Fitting a minibinder to a SpoIIAA-like protein

A lone tyrosine marks the loop side of a binding site on a SpoIIAA-like protein from Flavobacteriaceae. Beside it lies a helical surface where leucines and a phenylalanine mix with charged side chains. Here we follow variants of an 89-residue minibinder against that site. All structures and binding effects are computed predictions, with nothing measured in a laboratory.

The target sequence: MSKRYDLGFAVVEIREDYLKNTISEGFLVMPKHNKLLLEFVTKYFKDTPFVYISNRINTYSVDPTVYHRTTKIDTLAGIAVVSKNHRQKKLTELESKFFEKELEYFSKIDEALEWKNKILKKE

The starting binder: RTATITRKSKHKLKVLLDDGTILYLEVFRKDGLYVAKLYGEGTPALAFPVKTKKELHEKAEYLVEKMREAGYEVIMEDNILKELANSVN

The predicted pose of the binder on its target:
Amino acid sequence: MSKRYDLGFAVVEIREDYLKNTISEGFLVMPKHNKLLLEFVTKYFKDTPFVYISNRINTYSVDPTVYHRTTKIDTLAGIAVVSKNHRQKKLTELESKFFEKELEYFSKIDEALEWKNKILKKE
Amino acid sequence: RTATITRKSKHKLKVLLDDGTILYLEVFRKDGLYVAKLYGEGTPALAFPVKTKKELHEKAEYLVEKMREAGYEVIMEDNILKELANSVN
Repeated sequence: MSKRYDLGFAVVEIREDYLKNTISEGFLVMPKHNKLLLEFVTKYFKDTPFVYISNRINTYSVDPTVYHRTTKIDTLAGIAVVSKNHRQKKLTELESKFFEKELEYFSKIDEALEWKNKILKKE
Repeated sequence: RTATITRKSKHKLKVLLDDGTILYLEVFRKDGLYVAKLYGEGTPALAFPVKTKKELHEKAEYLVEKMREAGYEVIMEDNILKELANSVN
């Protein structure tokens, strides 16, 4: 069973082994907003390996210094960027230079879920 | 691989990748901060809010360095990043 939280600036969906985050149109994600998102990690994934799915259906902004704290989460195996926009692939390539864990682009959510199972070593 | 950076407008540079992909490097002022923003049409942006124009210029240079780390030869006019950072009041 999934849990869904509306934070105003984001919708967070929690599953057994992944968190899916959808940021609102036009919002600028700063470290203080990322801190709120990481509270869900502490609550649901403190001891459980998981994948963070960034569901990029809106045009928001992110301060990539948030990755400094995010990469220190021991249970985070990687970040999947899901977007139908092919330009996102190239931008994610550059974004990966700020992230020391797996960061991978997918055009479909199903591909991201298959990748999640791979990096979490599940069938 | 190449990334060609040219002026799009007063506050915006066009970054043309050799596969035809276009990204933009844009600067603006918001909430008392200067912001450098890298994005593609319809994508979320990487945004770097800073307190000074000097820091804004440094972040633009940092973004270009990340392009080089990704394997791009960057082609741009001298001072284009400095002029971009100084364009914001």

Does A45T improve predicted binding over the starting design? No, binding declines. In a binder loop, Ala45 makes backbone hydrogen bonds with target Tyr60 and Val62 and rests against Ser61. Threonine keeps these contacts, so they do not explain the loss, though its branched side chain may fit poorly beside the paired backbones. Alanine stays.

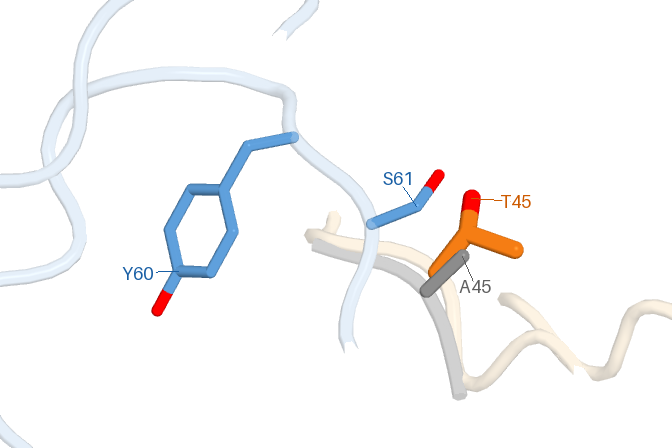
A45T beside target Tyr60 and Ser61, with the old side chain in gray, the new one in orange and target residues in blue. Each close-up shows one of several predicted models, with close polar atoms joined by dashes; the text counts only contacts that most of the models share.

Is K66A affinity-enhancing, affinity-reducing or neutral? Neutral, by prediction. Lys66, in the binder's first helix, lies against target Lys97 and Phe98, while alanine reaches only Lys97. This contact with Phe98 seems dispensable, but removing it gains nothing, so lysine stays.

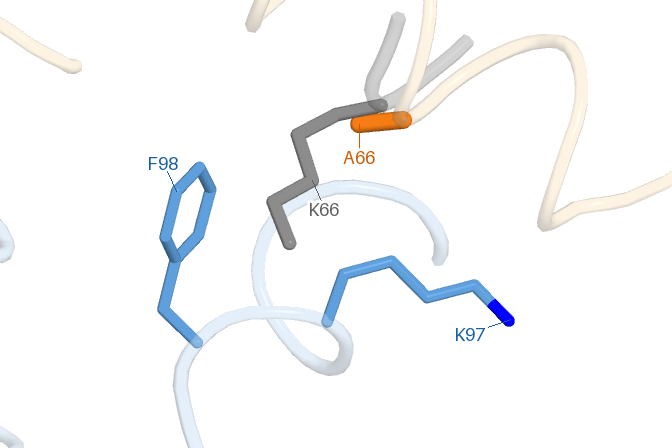
K66A with target Lys97 and Phe98.

What does P44V do to predicted affinity? It raises it greatly. Like proline, valine at this binder loop position nestles against target Arg56 and Tyr60, but it adds a backbone hydrogen bond to Gln88. Proline has no backbone NH and restricts the shape of a loop, so replacing it plausibly supplies a donor or lets the loop settle. Binder Leu23 and Thr43 also gain contact with target Leu91. This variant becomes the best design so far.

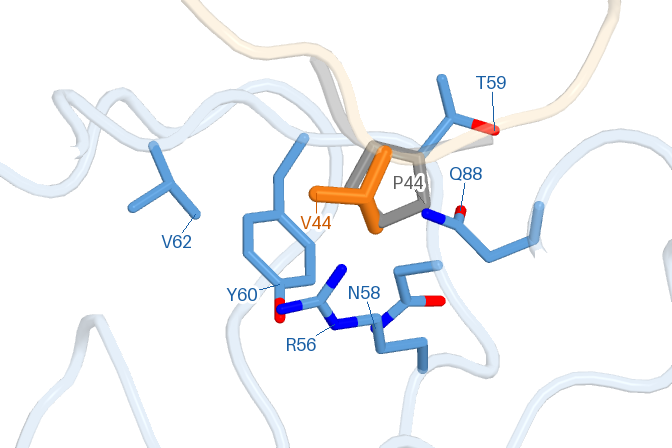
P44V among target Arg56, Tyr60, Val62 and Gln88.

Does A45S favour or disfavour binding? It is predicted to do neither. Serine preserves the loop's backbone pairing with target Tyr60 and Val62 and its contact with Ser61. Since a hydroxyl is tolerated, threonine's extra methyl group may have been the earlier problem, although that variant still had Pro44. Alanine is retained.

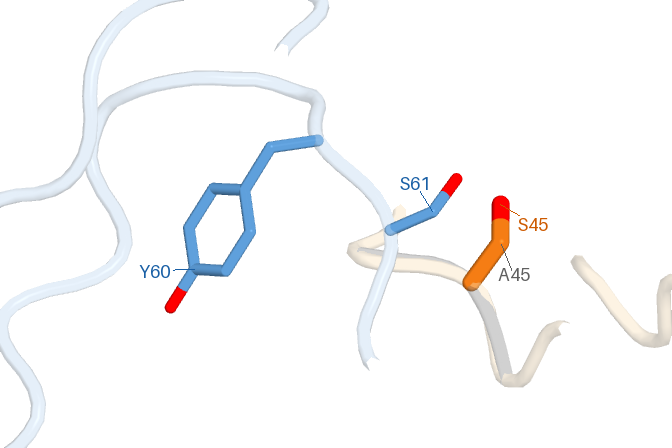
A45S next to target Tyr60 and Ser61.

Compared with the best design so far, does Y62D improve binding? No, modelled binding is on a par. Tyr62 in the binder helix leans on target Phe98, which aspartate hardly reaches. Binder Lys66 also loses a hydrogen bond to the backbone of target Lys97. The contacts do not explain why these losses cost so little, and the edit is set aside.

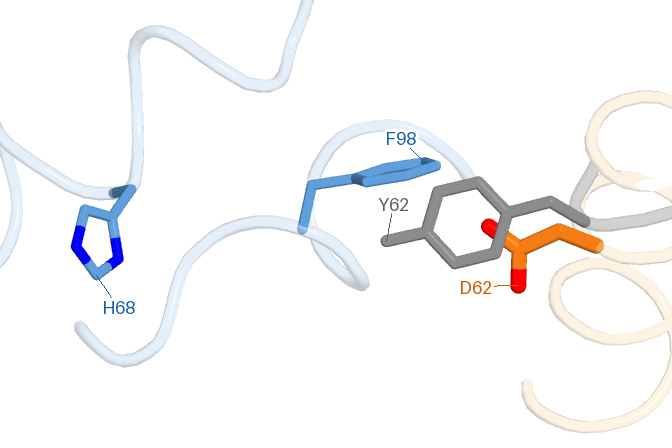
Y62D with target His68 and Phe98.

Should G42D count as enhancing, reducing or neutral for affinity? The prediction is neutral. This binder loop residue hydrogen bonds to target Asn85 through its backbone, which aspartate does just as glycine did. The added charge finds no new partner, and glycine stays.

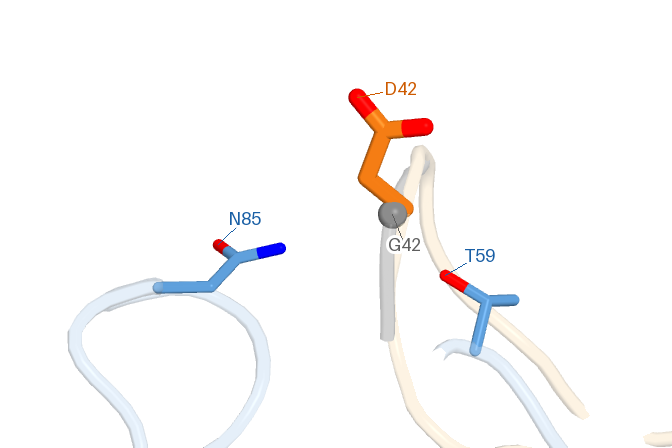
G42D near target Thr59 and Asn85.

What does the charge reversal E41K do to affinity? It leaves the computed affinity about where it was. Glu41, in the same binder loop, makes backbone hydrogen bonds to target Asn85 and Arg87. Lysine keeps the first and simply rests against Arg87. Glutamate had no salt bridge to lose, which may be why its charge matters little. The edit is dropped.

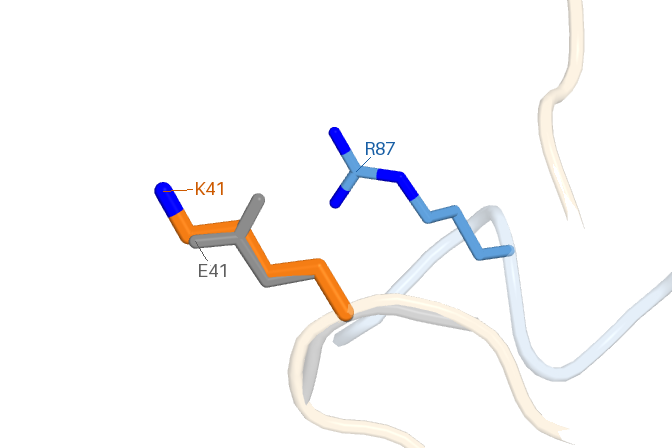
E41K alongside target Arg87.

Does L17F work for or against binding? It favours binding in the prediction. On the binder's second strand, both residues touch target Lys90, whose long hydrocarbon stem can suit an aromatic ring. The contact changes lie elsewhere: binder Tyr72 gains hydrogen bonds to target Lys90 and Glu93, and binder Leu46 meets target Leu91 as binder Leu38 and Thr43 lose it. The larger ring may therefore help by reseating its neighbours. Phe17 is carried forward with Val44.

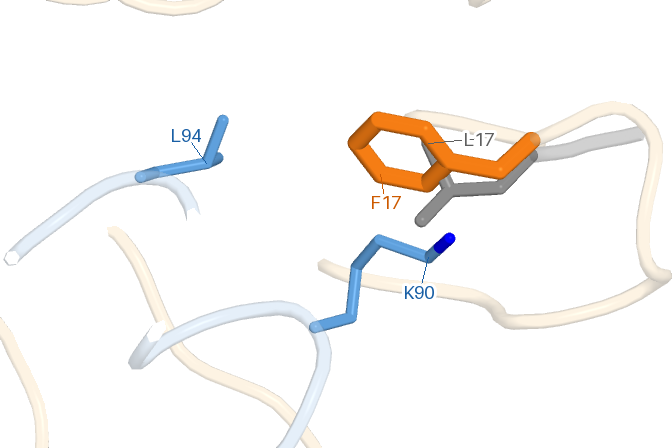
L17F with target Lys90 and Leu94.

Does the Y62I variant improve on the best design so far? Yes, predicted binding improves. Isoleucine keeps the binder helix in touch with target Phe98, while binder Phe48, Pro49 and Ala70 gain contacts with target Thr65, Asp63 and Glu93, respectively. Aspartate was neutral earlier, so the tyrosine ring probably contributed little, and a compact hydrophobic group may let the surrounding surfaces close up. Ile62 is kept.

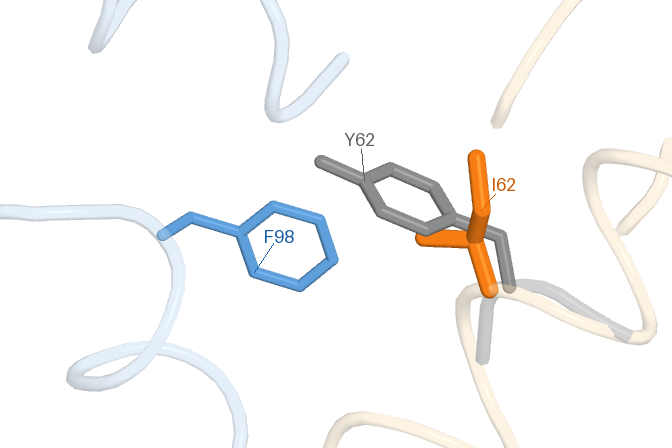
Y62I beside target Phe98.

Is E69I enhancing, reducing or neutral? It is computed to be affinity-neutral. Glutamate and isoleucine both lie against target Lys97 from the binder helix. Neither an opposite charge nor a greasier surface seems to have the advantage there, and glutamate remains.

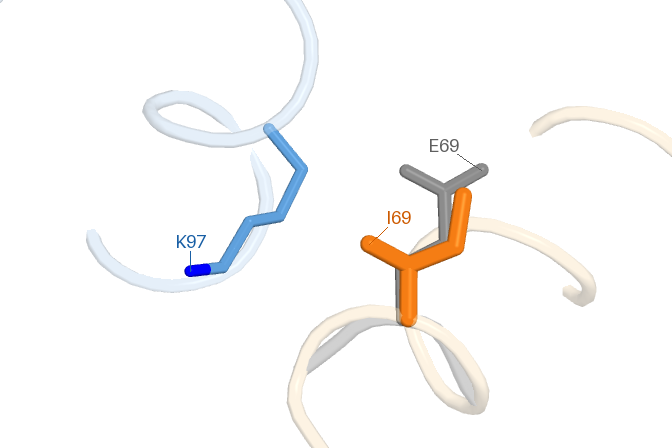
E69I next to target Lys97.

What happens to affinity with V44W? The predicted affinity falls sharply. Tryptophan retains the loop's contacts with target Arg56 and Tyr60 and the backbone hydrogen bond to Gln88, and also presses against Val62, Gln88, Leu91 and Glu95. Touching more residues need not mean fitting better: the double ring probably crowds the space between the target's loop and helix. Valine stays.

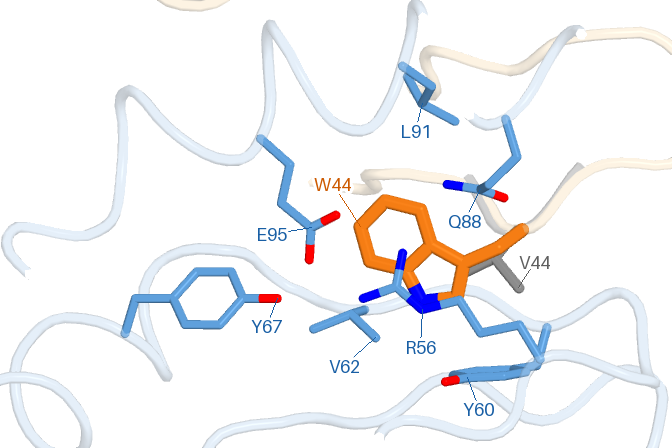
V44W among target Arg56, Tyr60, Val62, Gln88, Leu91 and Glu95.

Does V44Y favour or disfavour binding? It strongly disfavours modelled binding. Tyrosine touches the same target residues as tryptophan and forms hydrogen bonds to Arg56 and Glu95, but loses the backbone bond to Gln88. Tryptophan kept that bond and also fared badly, so bulk is the likelier shared cause. This edit is discarded too.

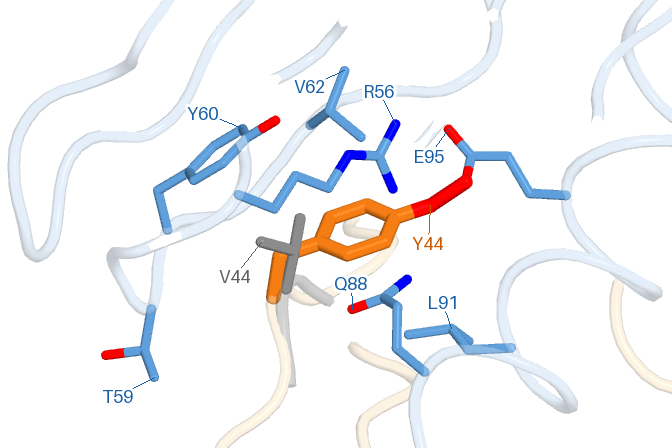
V44Y with target Arg56, Tyr60, Gln88 and Glu95.

Is binding any better with P49L than in the best design so far? No, the two are predicted to be level. On the binder's fifth strand, leucine trades proline's contact with target Asp63 for one with Leu28, and binder Thr21 picks up target Arg87. The exchange appears to be even, so proline is retained.

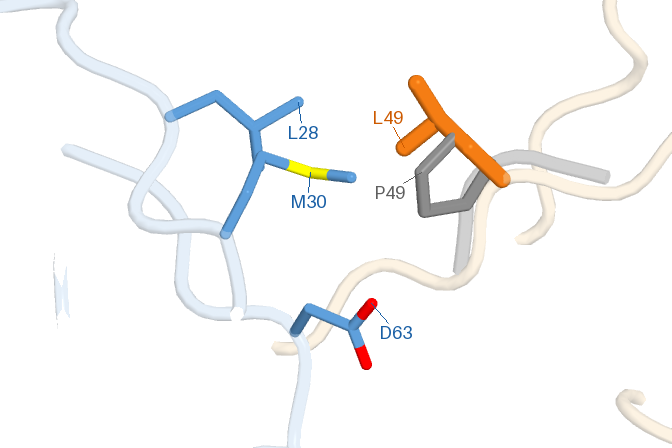
P49L near target Leu28, Met30 and Asp63.

Where does V44T belong: enhancing, reducing or neutral? Its expected effect on affinity is neutral. Threonine has nearly the shape of valine, keeps its contacts and adds hydrogen bonds to target Arg56 and Gln88. Binder Leu23 also reaches target Lys90, and binder Leu46 reaches target Phe98. The new bonds may only repay the cost of taking a hydroxyl out of water. Size seems to matter more than polarity here, and valine stays.

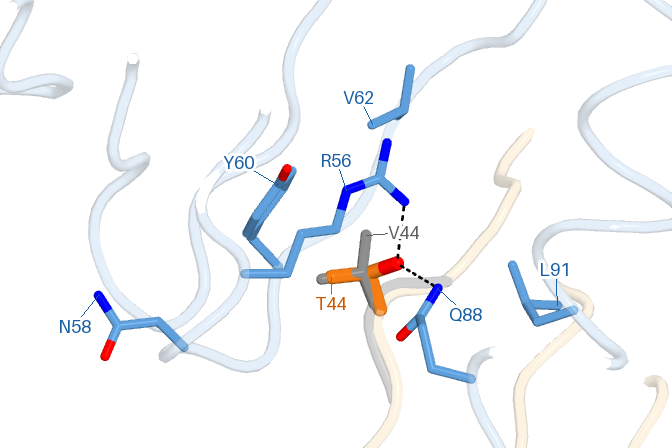
V44T among target Arg56, Tyr60, Gln88 and Leu91.

What does F48V do to affinity? It leaves the prediction essentially unchanged. Phe48, on the binder's fifth strand, spans target Pro64, Thr65 and Phe98, whereas valine meets only Pro64. The ring's longer reach is apparently not essential, but the edit offers no gain and is not kept.

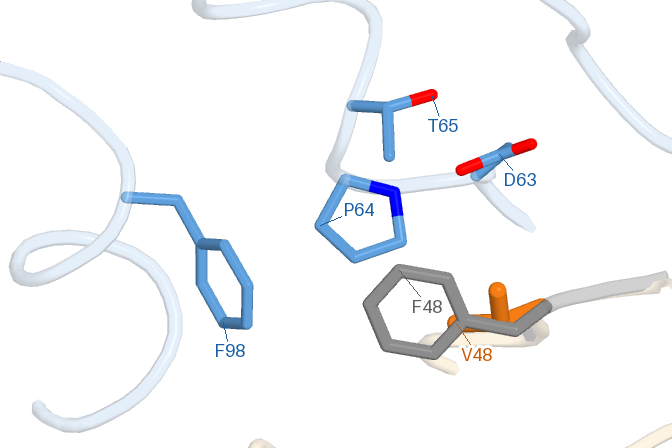
F48V with target Pro64, Thr65 and Phe98.

Does A45Y help or hinder binding? It is predicted to hinder it severely. The loop still pairs with the backbone of target Tyr60 and Val62, and tyrosine touches Thr59 as well as Ser61. With serine tolerated, threonine worse and tyrosine far worse, the trend suggests room for only a small side chain. Ala45 remains.

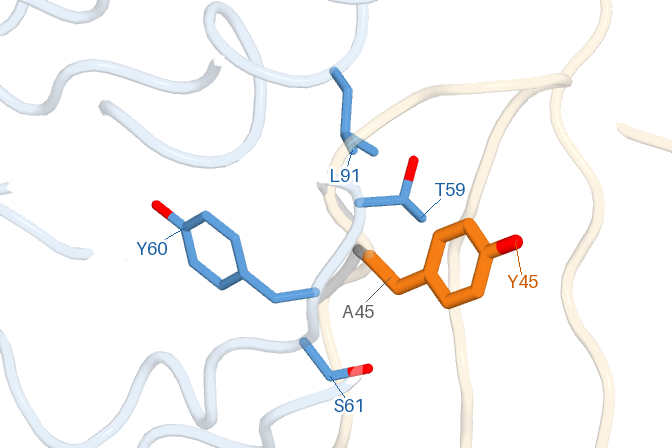
A45Y beside target Thr59, Tyr60 and Ser61.

Does M67I improve on the best design so far? No, computed binding is comparable. Methionine and isoleucine both give the binder helix a hydrophobic contact with target Leu94, and either shape seems adequate. Methionine stays.

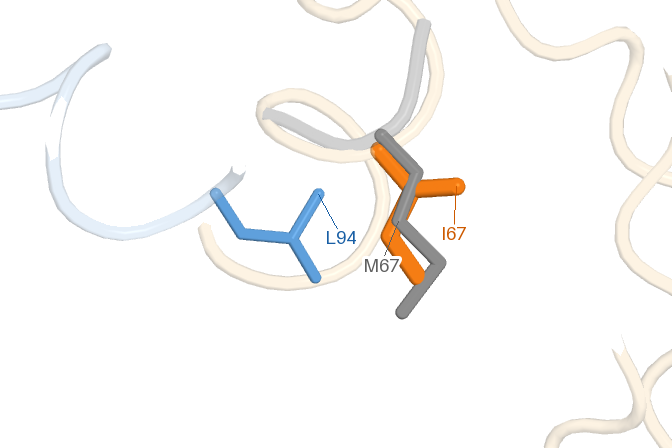
M67I next to target Leu94.

Is L23F affinity-enhancing, affinity-reducing or neutral? It is modelled as neutral. Leu23, on the binder's third strand, touches target Leu91, and phenylalanine extends that to Lys90 and Leu94. Binder Pro49 gains target Leu28, while binder Tyr72 loses its packing against target Glu93. The gains and loss may cancel, and leucine is kept.

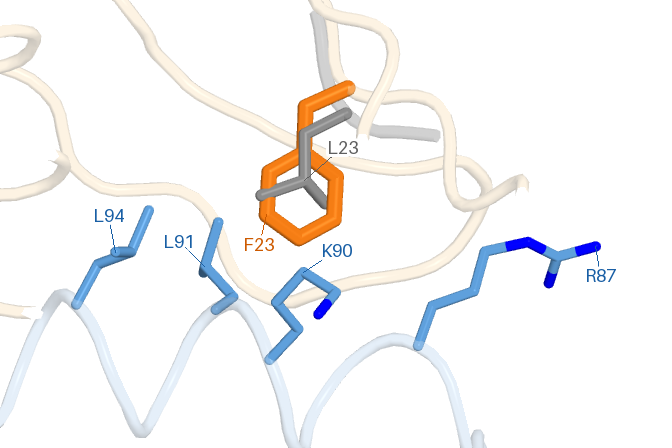
L23F with target Lys90, Leu91 and Leu94.

The best design overall is L17F/P44V/Y62I, which has a confidently modelled interface and is predicted to bind far better than the start.

Its sequence: RTATITRKSKHKLKVLFDDGTILYLEVFRKDGLYVAKLYGEGTVALAFPVKTKKELHEKAEILVEKMREAGYEVIMEDNILKELANSVN

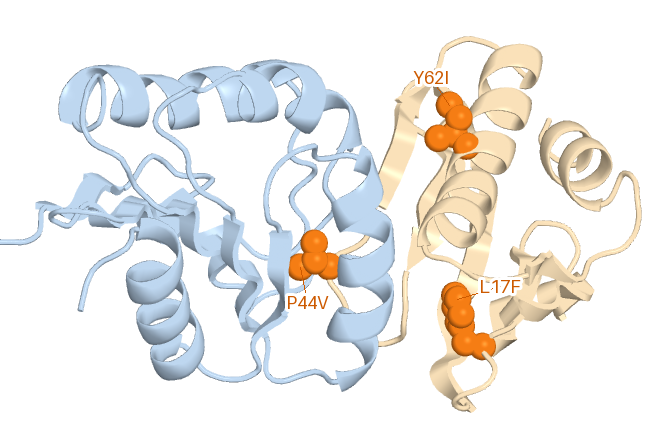
The final complex, with the target in pale blue, the binder in pale orange and the side chains of L17F/P44V/Y62I as orange spheres.

What does this target want from a binder? The predictions favour an interface built around backbone pairing, with binder Ala45 bonded to target Tyr60 and Val62, and binder Ala47 to that same valine. Binder position 45 does best with alanine or serine. Position 44 suits valine or threonine, compact residues that sit against target Arg56 and Tyr60 and allow a backbone hydrogen bond to Gln88.

Along the target's helical surface, the predictions favour phenylalanine at binder position 17 against target Lys90, and isoleucine at binder position 62 against target Phe98. Around them, binder Asp19 and Arg1 form salt bridges with target Lys90 and Glu93, respectively, and binder Tyr72 hydrogen bonds to both, although no variant tests these residues directly. Binder positions 41, 42, 48, 49, 66, 67, 69 and 23 tolerate the edits tried. The choices to avoid are proline or a large aromatic at position 44, and threonine or tyrosine at position 45, even where the extra bulk adds contacts.